User: The target is a PaaI family thioesterase from Blastococcus sp. CT_GayMR20.

Target sequence: MALVRAIRDEQAEPPSGIRTLGLDRTHRWLRSVEPGRVLLDWLVDDAYLNLEGAVICSWIAALGDQALFFAASTLCADGEGTRMAQFDVRLLENITGGSVAVEARVLRRVEDRLHCECSFTVDGDLKALMIATIDVVPA

Starting minibinder: SAIERVLDAAGGSDEEAEQLDIMLVRLQRRLERTDNPEQAEILRRAIREIKEEMYENGWEPYIEEN

Structure prediction before any mutation:
């Protein structure tokens, strides 16, 4: 919890993947951090589009993986880490531009397993939904 | 809740089937809340496709009361 809040407040270094994903192009790209929930702001750029002008599915999955890592980490104790076990991403509509709200949420914990979702919305419309299982493991 | 009922069901022999049921629950919630008819049609299509995928794999989709 404290580390993810420090990253939001620019008091700790974010993971290197943040630059790769271009999240650092937006001031305060980590908009909110709550127990089991984070909200990222991602500004679409031409670099992430295919020839038809749509965001490539692999970038959507990478965004979700990063957002879910933050959400899951808020529920970890000292000496605990997380590992993505499985995810399914459904592309409902193309994302062609604008700002994408990336909301990662832990829905339920059963023992050392977190059941999670990550939604991708543009102007209130759901464009993609990711469901994932994340294991809590010794760090 | 519907997520708790999915996770409590003894019939989830495959984690993939369980994740698809969770996906269905979350898409259904979005469908119930949207006032946008284009979004609603997109959600209905996604729900139908996931159910068909589950049936093709011998999995019974979680049924939730409307």

Reply: All structures and outcomes here are a model's predictions, unverified by measurement.

User: As a first step, are the binder edits Glu4Asp, Arg30His and Ile50Val predicted to improve on the start?

Reply: Yes, an improvement, and all three carry forward. In helix 2, Arg30 only packs against target Leu126, whereas the compact His30 ring also contacts Leu129 and hydrogen-bonds to Glu117. Val50 rests against target Arg90, which Ile50 only grazes. Asp4 keeps the salt bridge to target Arg108 but loses the packing. Histidine plausibly helps, though no edit is isolated.

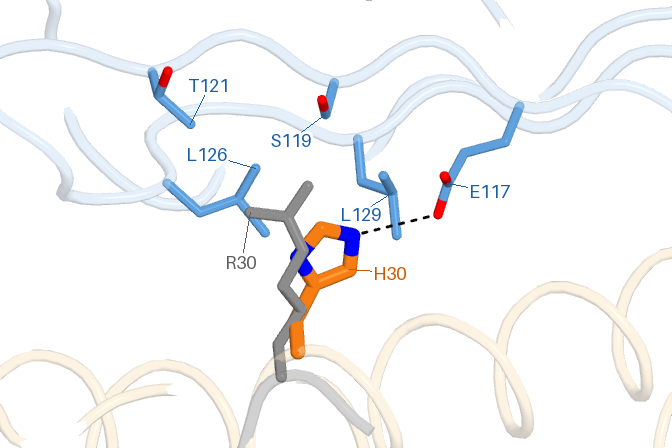
Arg30His beside target Glu117, Leu126 and Leu129, with the old side chain gray, the new one orange and the target blue. Dashes in these pictures mark polar contacts in a single prediction; the text counts only contacts that most of the models share.

User: Do Gln19Glu, Gln39Asn and Val50Ala make a weaker or stronger partner?

Reply: Weaker, the model predicts. Glu19 trades hydrogen bonds to target Thr133 and the Ile131 backbone for one to Gln86. In helix 3, the shorter Asn39 stops packing against target Leu126, and Ala50 hardly reaches Arg90. Thinner packing may explain the decline.

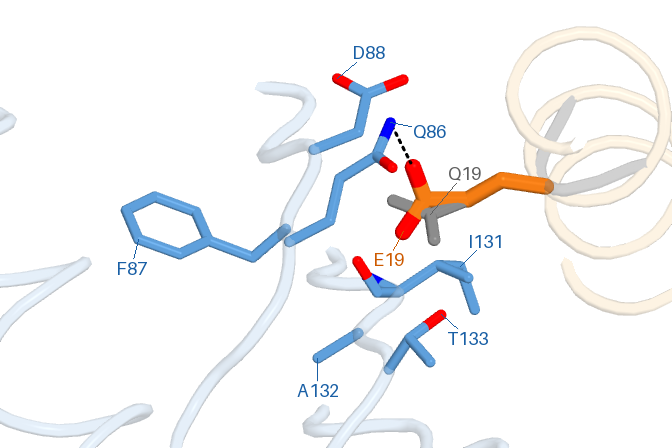
Gln19Glu near target Gln86, Ile131 and Thr133.

User: Are Asp4Arg, Arg26Lys and Arg33His an upgrade for binding?

Reply: No, a predicted downgrade. Arg4, in helix 1, replaces a salt bridge to target Arg108 with likely repulsion. Lys26 still pairs with target Glu117 but loses Ile131, and the binder's His30 loses its hydrogen bond. Position 33 makes no lasting contact either way.

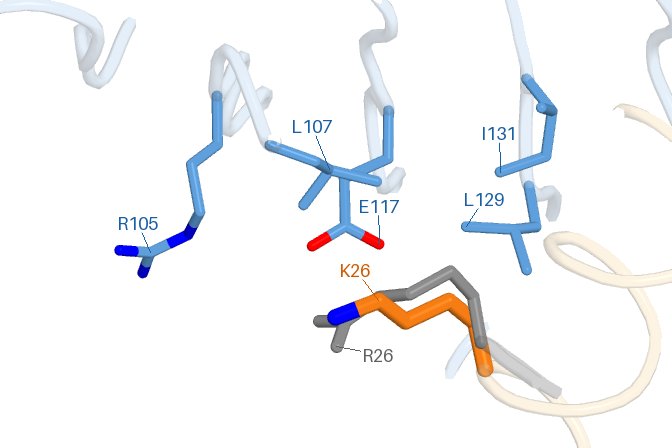
Arg26Lys near target Leu107, Glu117 and Ile131.

User: Are Glu15Pro and Gln19Leu predicted to improve on the best design so far?

Reply: Yes, an improvement, and both are kept. Leu19 gives up glutamine's hydrogen bonds but spreads across target Gln86, Phe87, Asp88 and Ile131. Pro15 loses a salt bridge to target Arg113 and only brushes Gln86. Nonpolar coverage of these strands seems to outweigh the lost polar contacts, though proline might also help by stiffening helix 2's start.

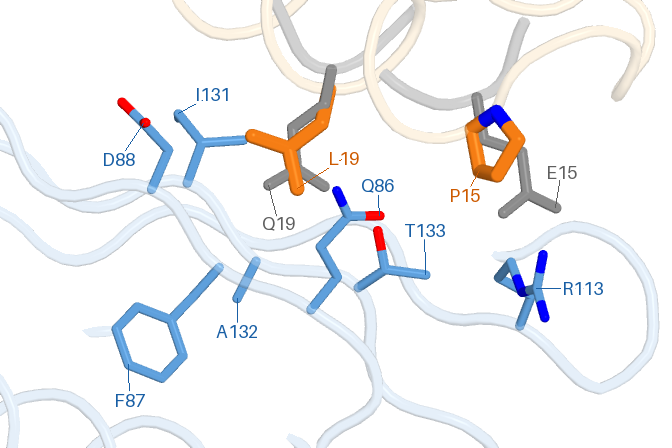
Gln19Leu and Glu15Pro near target Gln86, Phe87, Asp88, Arg113 and Ile131.

User: Do Pro15Ile and Leu43Val give a weaker or stronger partner?

Reply: Weaker, by prediction. Ile15 only skims target Gln86 and Arg113, and Val43 loses a faint touch on Leu126. Elsewhere, binder Asn36 loses its hydrogen bond to target Asp125, while binder Ala46 meets target Leu92. These small changes don't clearly explain the result.

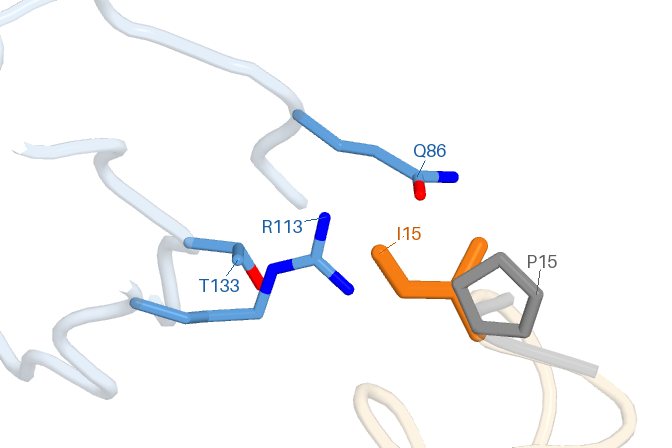
Pro15Ile near target Gln86 and Arg113.

User: Are Leu20Tyr and Asn36Pro an upgrade?

Reply: No, a sideways move in the model, so neither is kept. Leu20 lies against target Asp88, while the larger Tyr20 only grazes Asp88 and Arg90. In the loop, Pro36 cannot donate asparagine's hydrogen bond to target Asp125, and binder Gln39 loses its bond to the target's Leu126 backbone. These contacts appear dispensable.

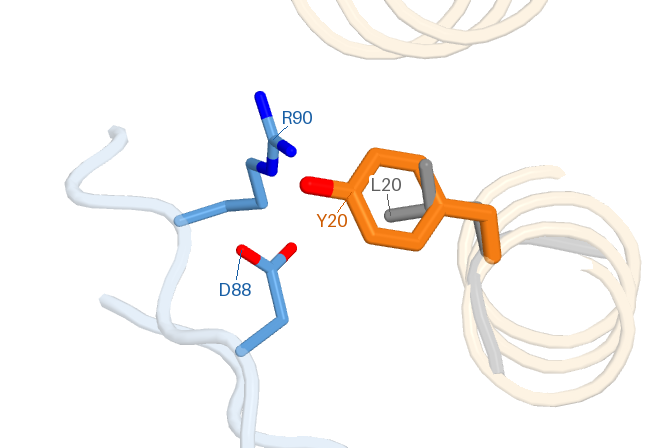
Leu20Tyr near target Asp88 and Arg90.

User: Are Glu16Met, His30Arg and Ile42Glu predicted to be an improvement?

Reply: No, a large step backward. Met16 gains packing on target Gln86, but Arg30 loses histidine's contacts with Glu117 and Leu129. Ile42 nestles against target Leu92 and Glu93, whereas Glu42 scarcely touches Leu92. A carboxylate probably suits neither a greasy neighbor nor an acidic one, so positions 30 and 42 are both suspects.

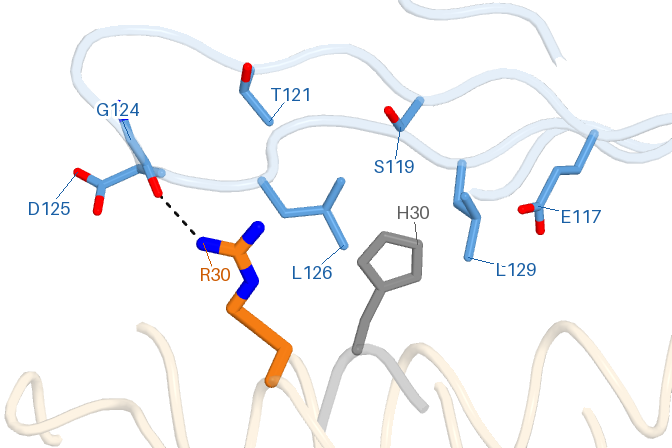
His30Arg near target Glu117, Leu126 and Leu129.

User: Do Asp4Trp and Leu20Ile make a weaker or stronger partner?

Reply: Weaker, it appears from the model. Trp4 leans on target Arg108 but cannot form aspartate's salt bridge. Ile20 contacts target Asp88 as leucine does. The lost charge pair may matter, although beta-branched isoleucine is also less suited to a helix.

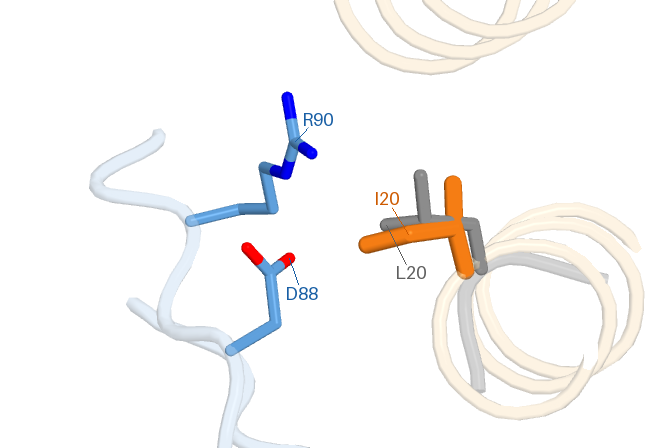
Leu20Ile near target Asp88 and Arg90.

User: Are Leu7Val and Gln39Lys an upgrade?

Reply: No, a predicted sideways move, and neither is kept. Val7 holds target His115 but lets go of Arg108, which gains a salt bridge from binder Asp8. Lys39 turns a hydrogen bond with target Glu93 into a salt bridge and keeps the bond to the Leu126 backbone, but stops packing on Asp125. Gains and losses seem to cancel.

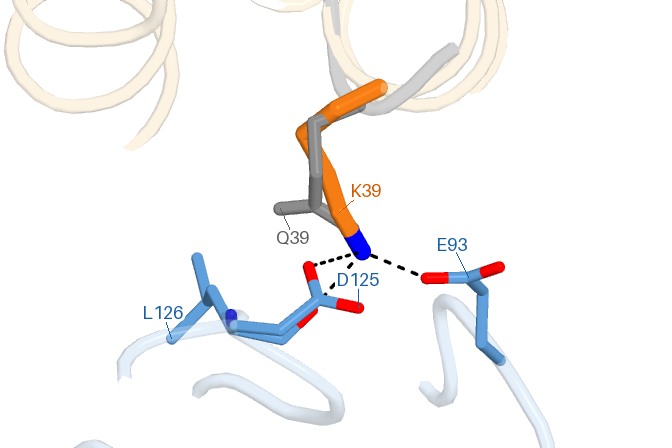
Gln39Lys near target Glu93, Asp125 and Leu126.

User: Is Gln39Lys paired with His30Asn predicted to improve on the best design so far?

Reply: No, a step backward. Lys39 forms salt bridges with both Glu93 and Asp125 of the target, but Asn30 loses Glu117 and Leu129, keeping only Leu126. The binder shifts, and its Asp4 parts from target Arg108. Since Lys39 is tolerated in the previous step, losing histidine is the likelier cause.

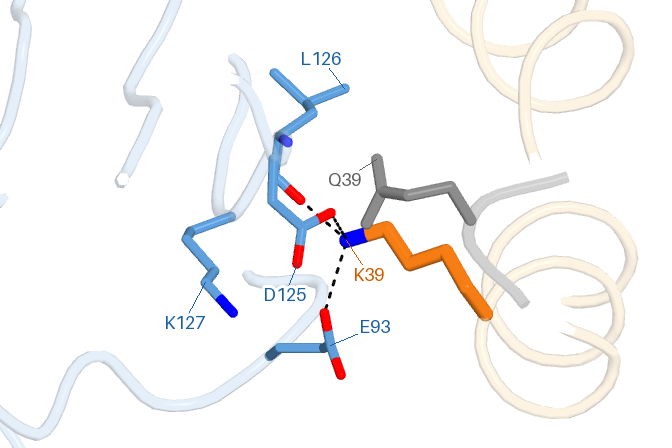
Gln39Lys near target Glu93, Asp125, Leu126 and Lys127.

User: Do Pro15Glu, Arg26His and Gln39Asp give a weaker or stronger partner?

Reply: Far weaker, the model predicts, and it cannot place the binder reliably, so the new contacts are unknown. The edits remove Arg26, which pairs with target Glu117, and put an acid where Gln39 meets target Glu93 and Asp125. Either could hurt. Glu15 simply restores the starting residue.

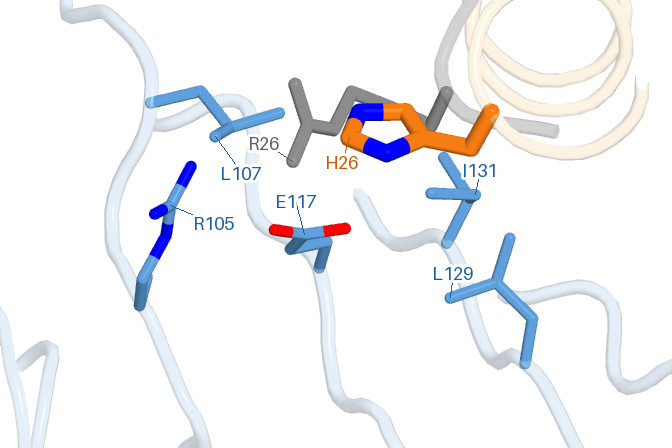
Arg26His near target Leu107, Glu117 and Ile131.

User: Are Arg26Val and Gln39Asn an upgrade?

Reply: No, a predicted downgrade. Val26 packs against target Glu117, Leu129 and Ile131, but loses the salt bridge and Leu107. Binder His30 also loses target Glu117 and Leu129, and Asn39 no longer bonds to Glu93. Arginine may be valuable for combining charge with a long packing surface.

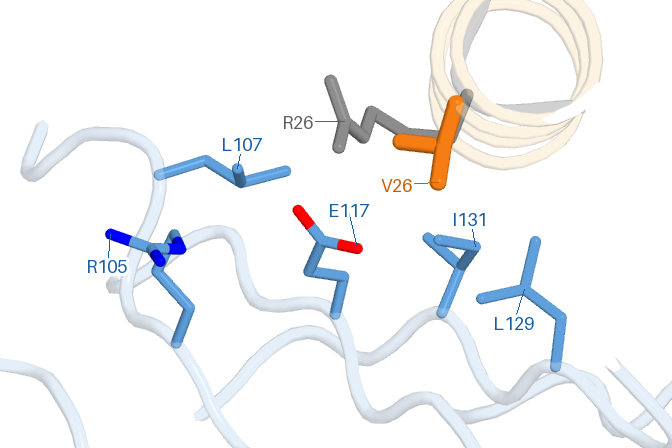
Arg26Val near target Leu107, Glu117, Leu129 and Ile131.

User: Are Glu16Gly, Leu20Asp and Arg26Lys predicted to be an improvement?

Reply: No, a large step backward. Asp20 gains a salt bridge to target Arg90 but sits near the like-charged Asp88, and binder Leu19 loses target Phe87 and Asp88. Lys26 again lacks the Ile131 contact, with His30's hydrogen bond gone too. Gly16 gives up a faint touch on target Gln86 and may loosen helix 2.

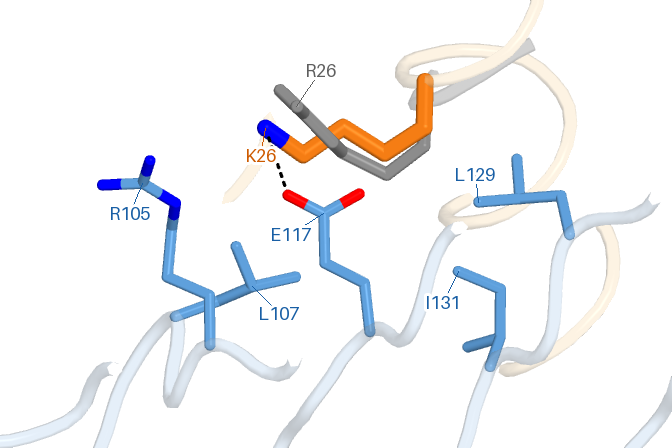
Arg26Lys near target Leu107, Glu117 and Ile131.

User: Do Leu27Asn and Asn36Leu make a weaker or stronger partner?

Reply: Far weaker, by prediction, with no trustworthy arrangement of the complex. In the best design so far, Leu27 contacts target Leu129, a nonpolar neighbor likely ill-suited to asparagine. Leu36 cannot hydrogen-bond to target Asp125, but other variants lose that bond at little cost. Suspicion falls on position 27, without proof.

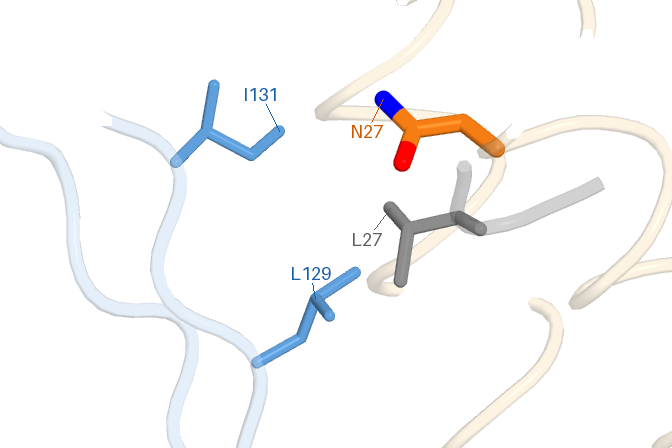
Leu27Asn near target Leu129 and Ile131.

User: Are Leu7Phe and Leu19Thr an upgrade?

Reply: No, a downgrade in the model. Phe7 leaves target Arg108 and His115 for Val110. Thr19 hydrogen-bonds to target Gln86 but packs only against Ile131. This fits the idea that position 19 benefits more from broad nonpolar contact than from hydrogen bonds, though Phe7 may share the blame.

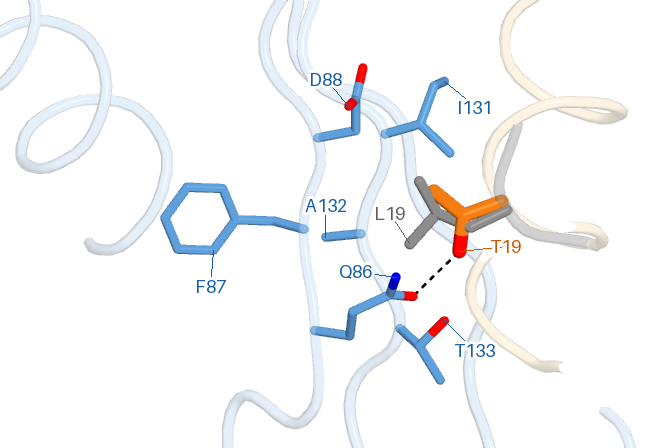
Leu19Thr near target Gln86, Phe87, Asp88 and Ile131.

User: Are Ile22Val and Leu43Gln predicted to improve on the best design so far?

Reply: No, roughly equal, so neither is kept. The smaller Val22 retains target Ile131 but loses His115. Gln43, like leucine, only brushes target Leu92 and Leu126. Binder Asn36 and Gln39 each lose a hydrogen bond, perhaps offset by new contacts from binder Asp8 and Ala46.

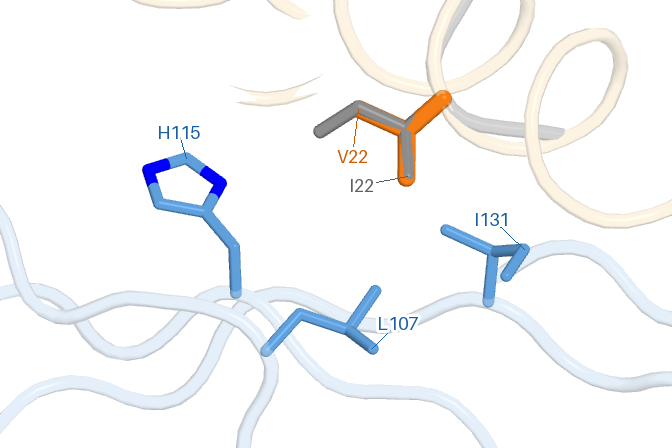
Ile22Val near target His115 and Ile131.

User: Which design is best overall?

Reply: The one from the fourth step, carrying Glu4Asp, Glu15Pro, Gln19Leu, Arg30His and Ile50Val. It is predicted to bind far better than the start, with a confidently modelled interface.

Final sequence: SAIDRVLDAAGGSDPEAELLDIMLVRLQRHLERTDNPEQAEILRRAIREVKEEMYENGWEPYIEEN

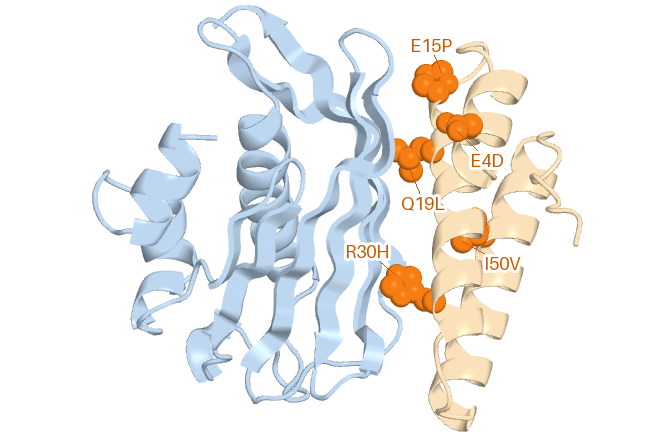
The whole final complex, with the target pale blue, the binder pale orange and the side chains that differ from the start as orange spheres.

User: What does this target want from a binder?

Reply: The predictions favor nonpolar side chains along helix 2, lying across the target's strands. Binder Leu19, Ile22, Met23 and Leu27 together cover target Gln86 through Asp88, Leu129 and Ile131. Beside them, Arg26 and His30 each combine packing with a polar link to target Glu117, and every variant replacing either fares worse.

On the flanks, they favor an acid at binder position 4 for target Arg108, nonpolar Ile42 against target Leu92, and glutamine or lysine at 39 to reach target Glu93. Binder Val50 and Glu53 meet target Arg90. Binder positions 22 and 43 seem to allow some latitude.

They disfavor polar residues at binder positions 19 and 27, acids at 20, 39 and 42 near the target's own acids, and a positive charge at 4. Because the edits come in groups, each single-position preference remains an inference.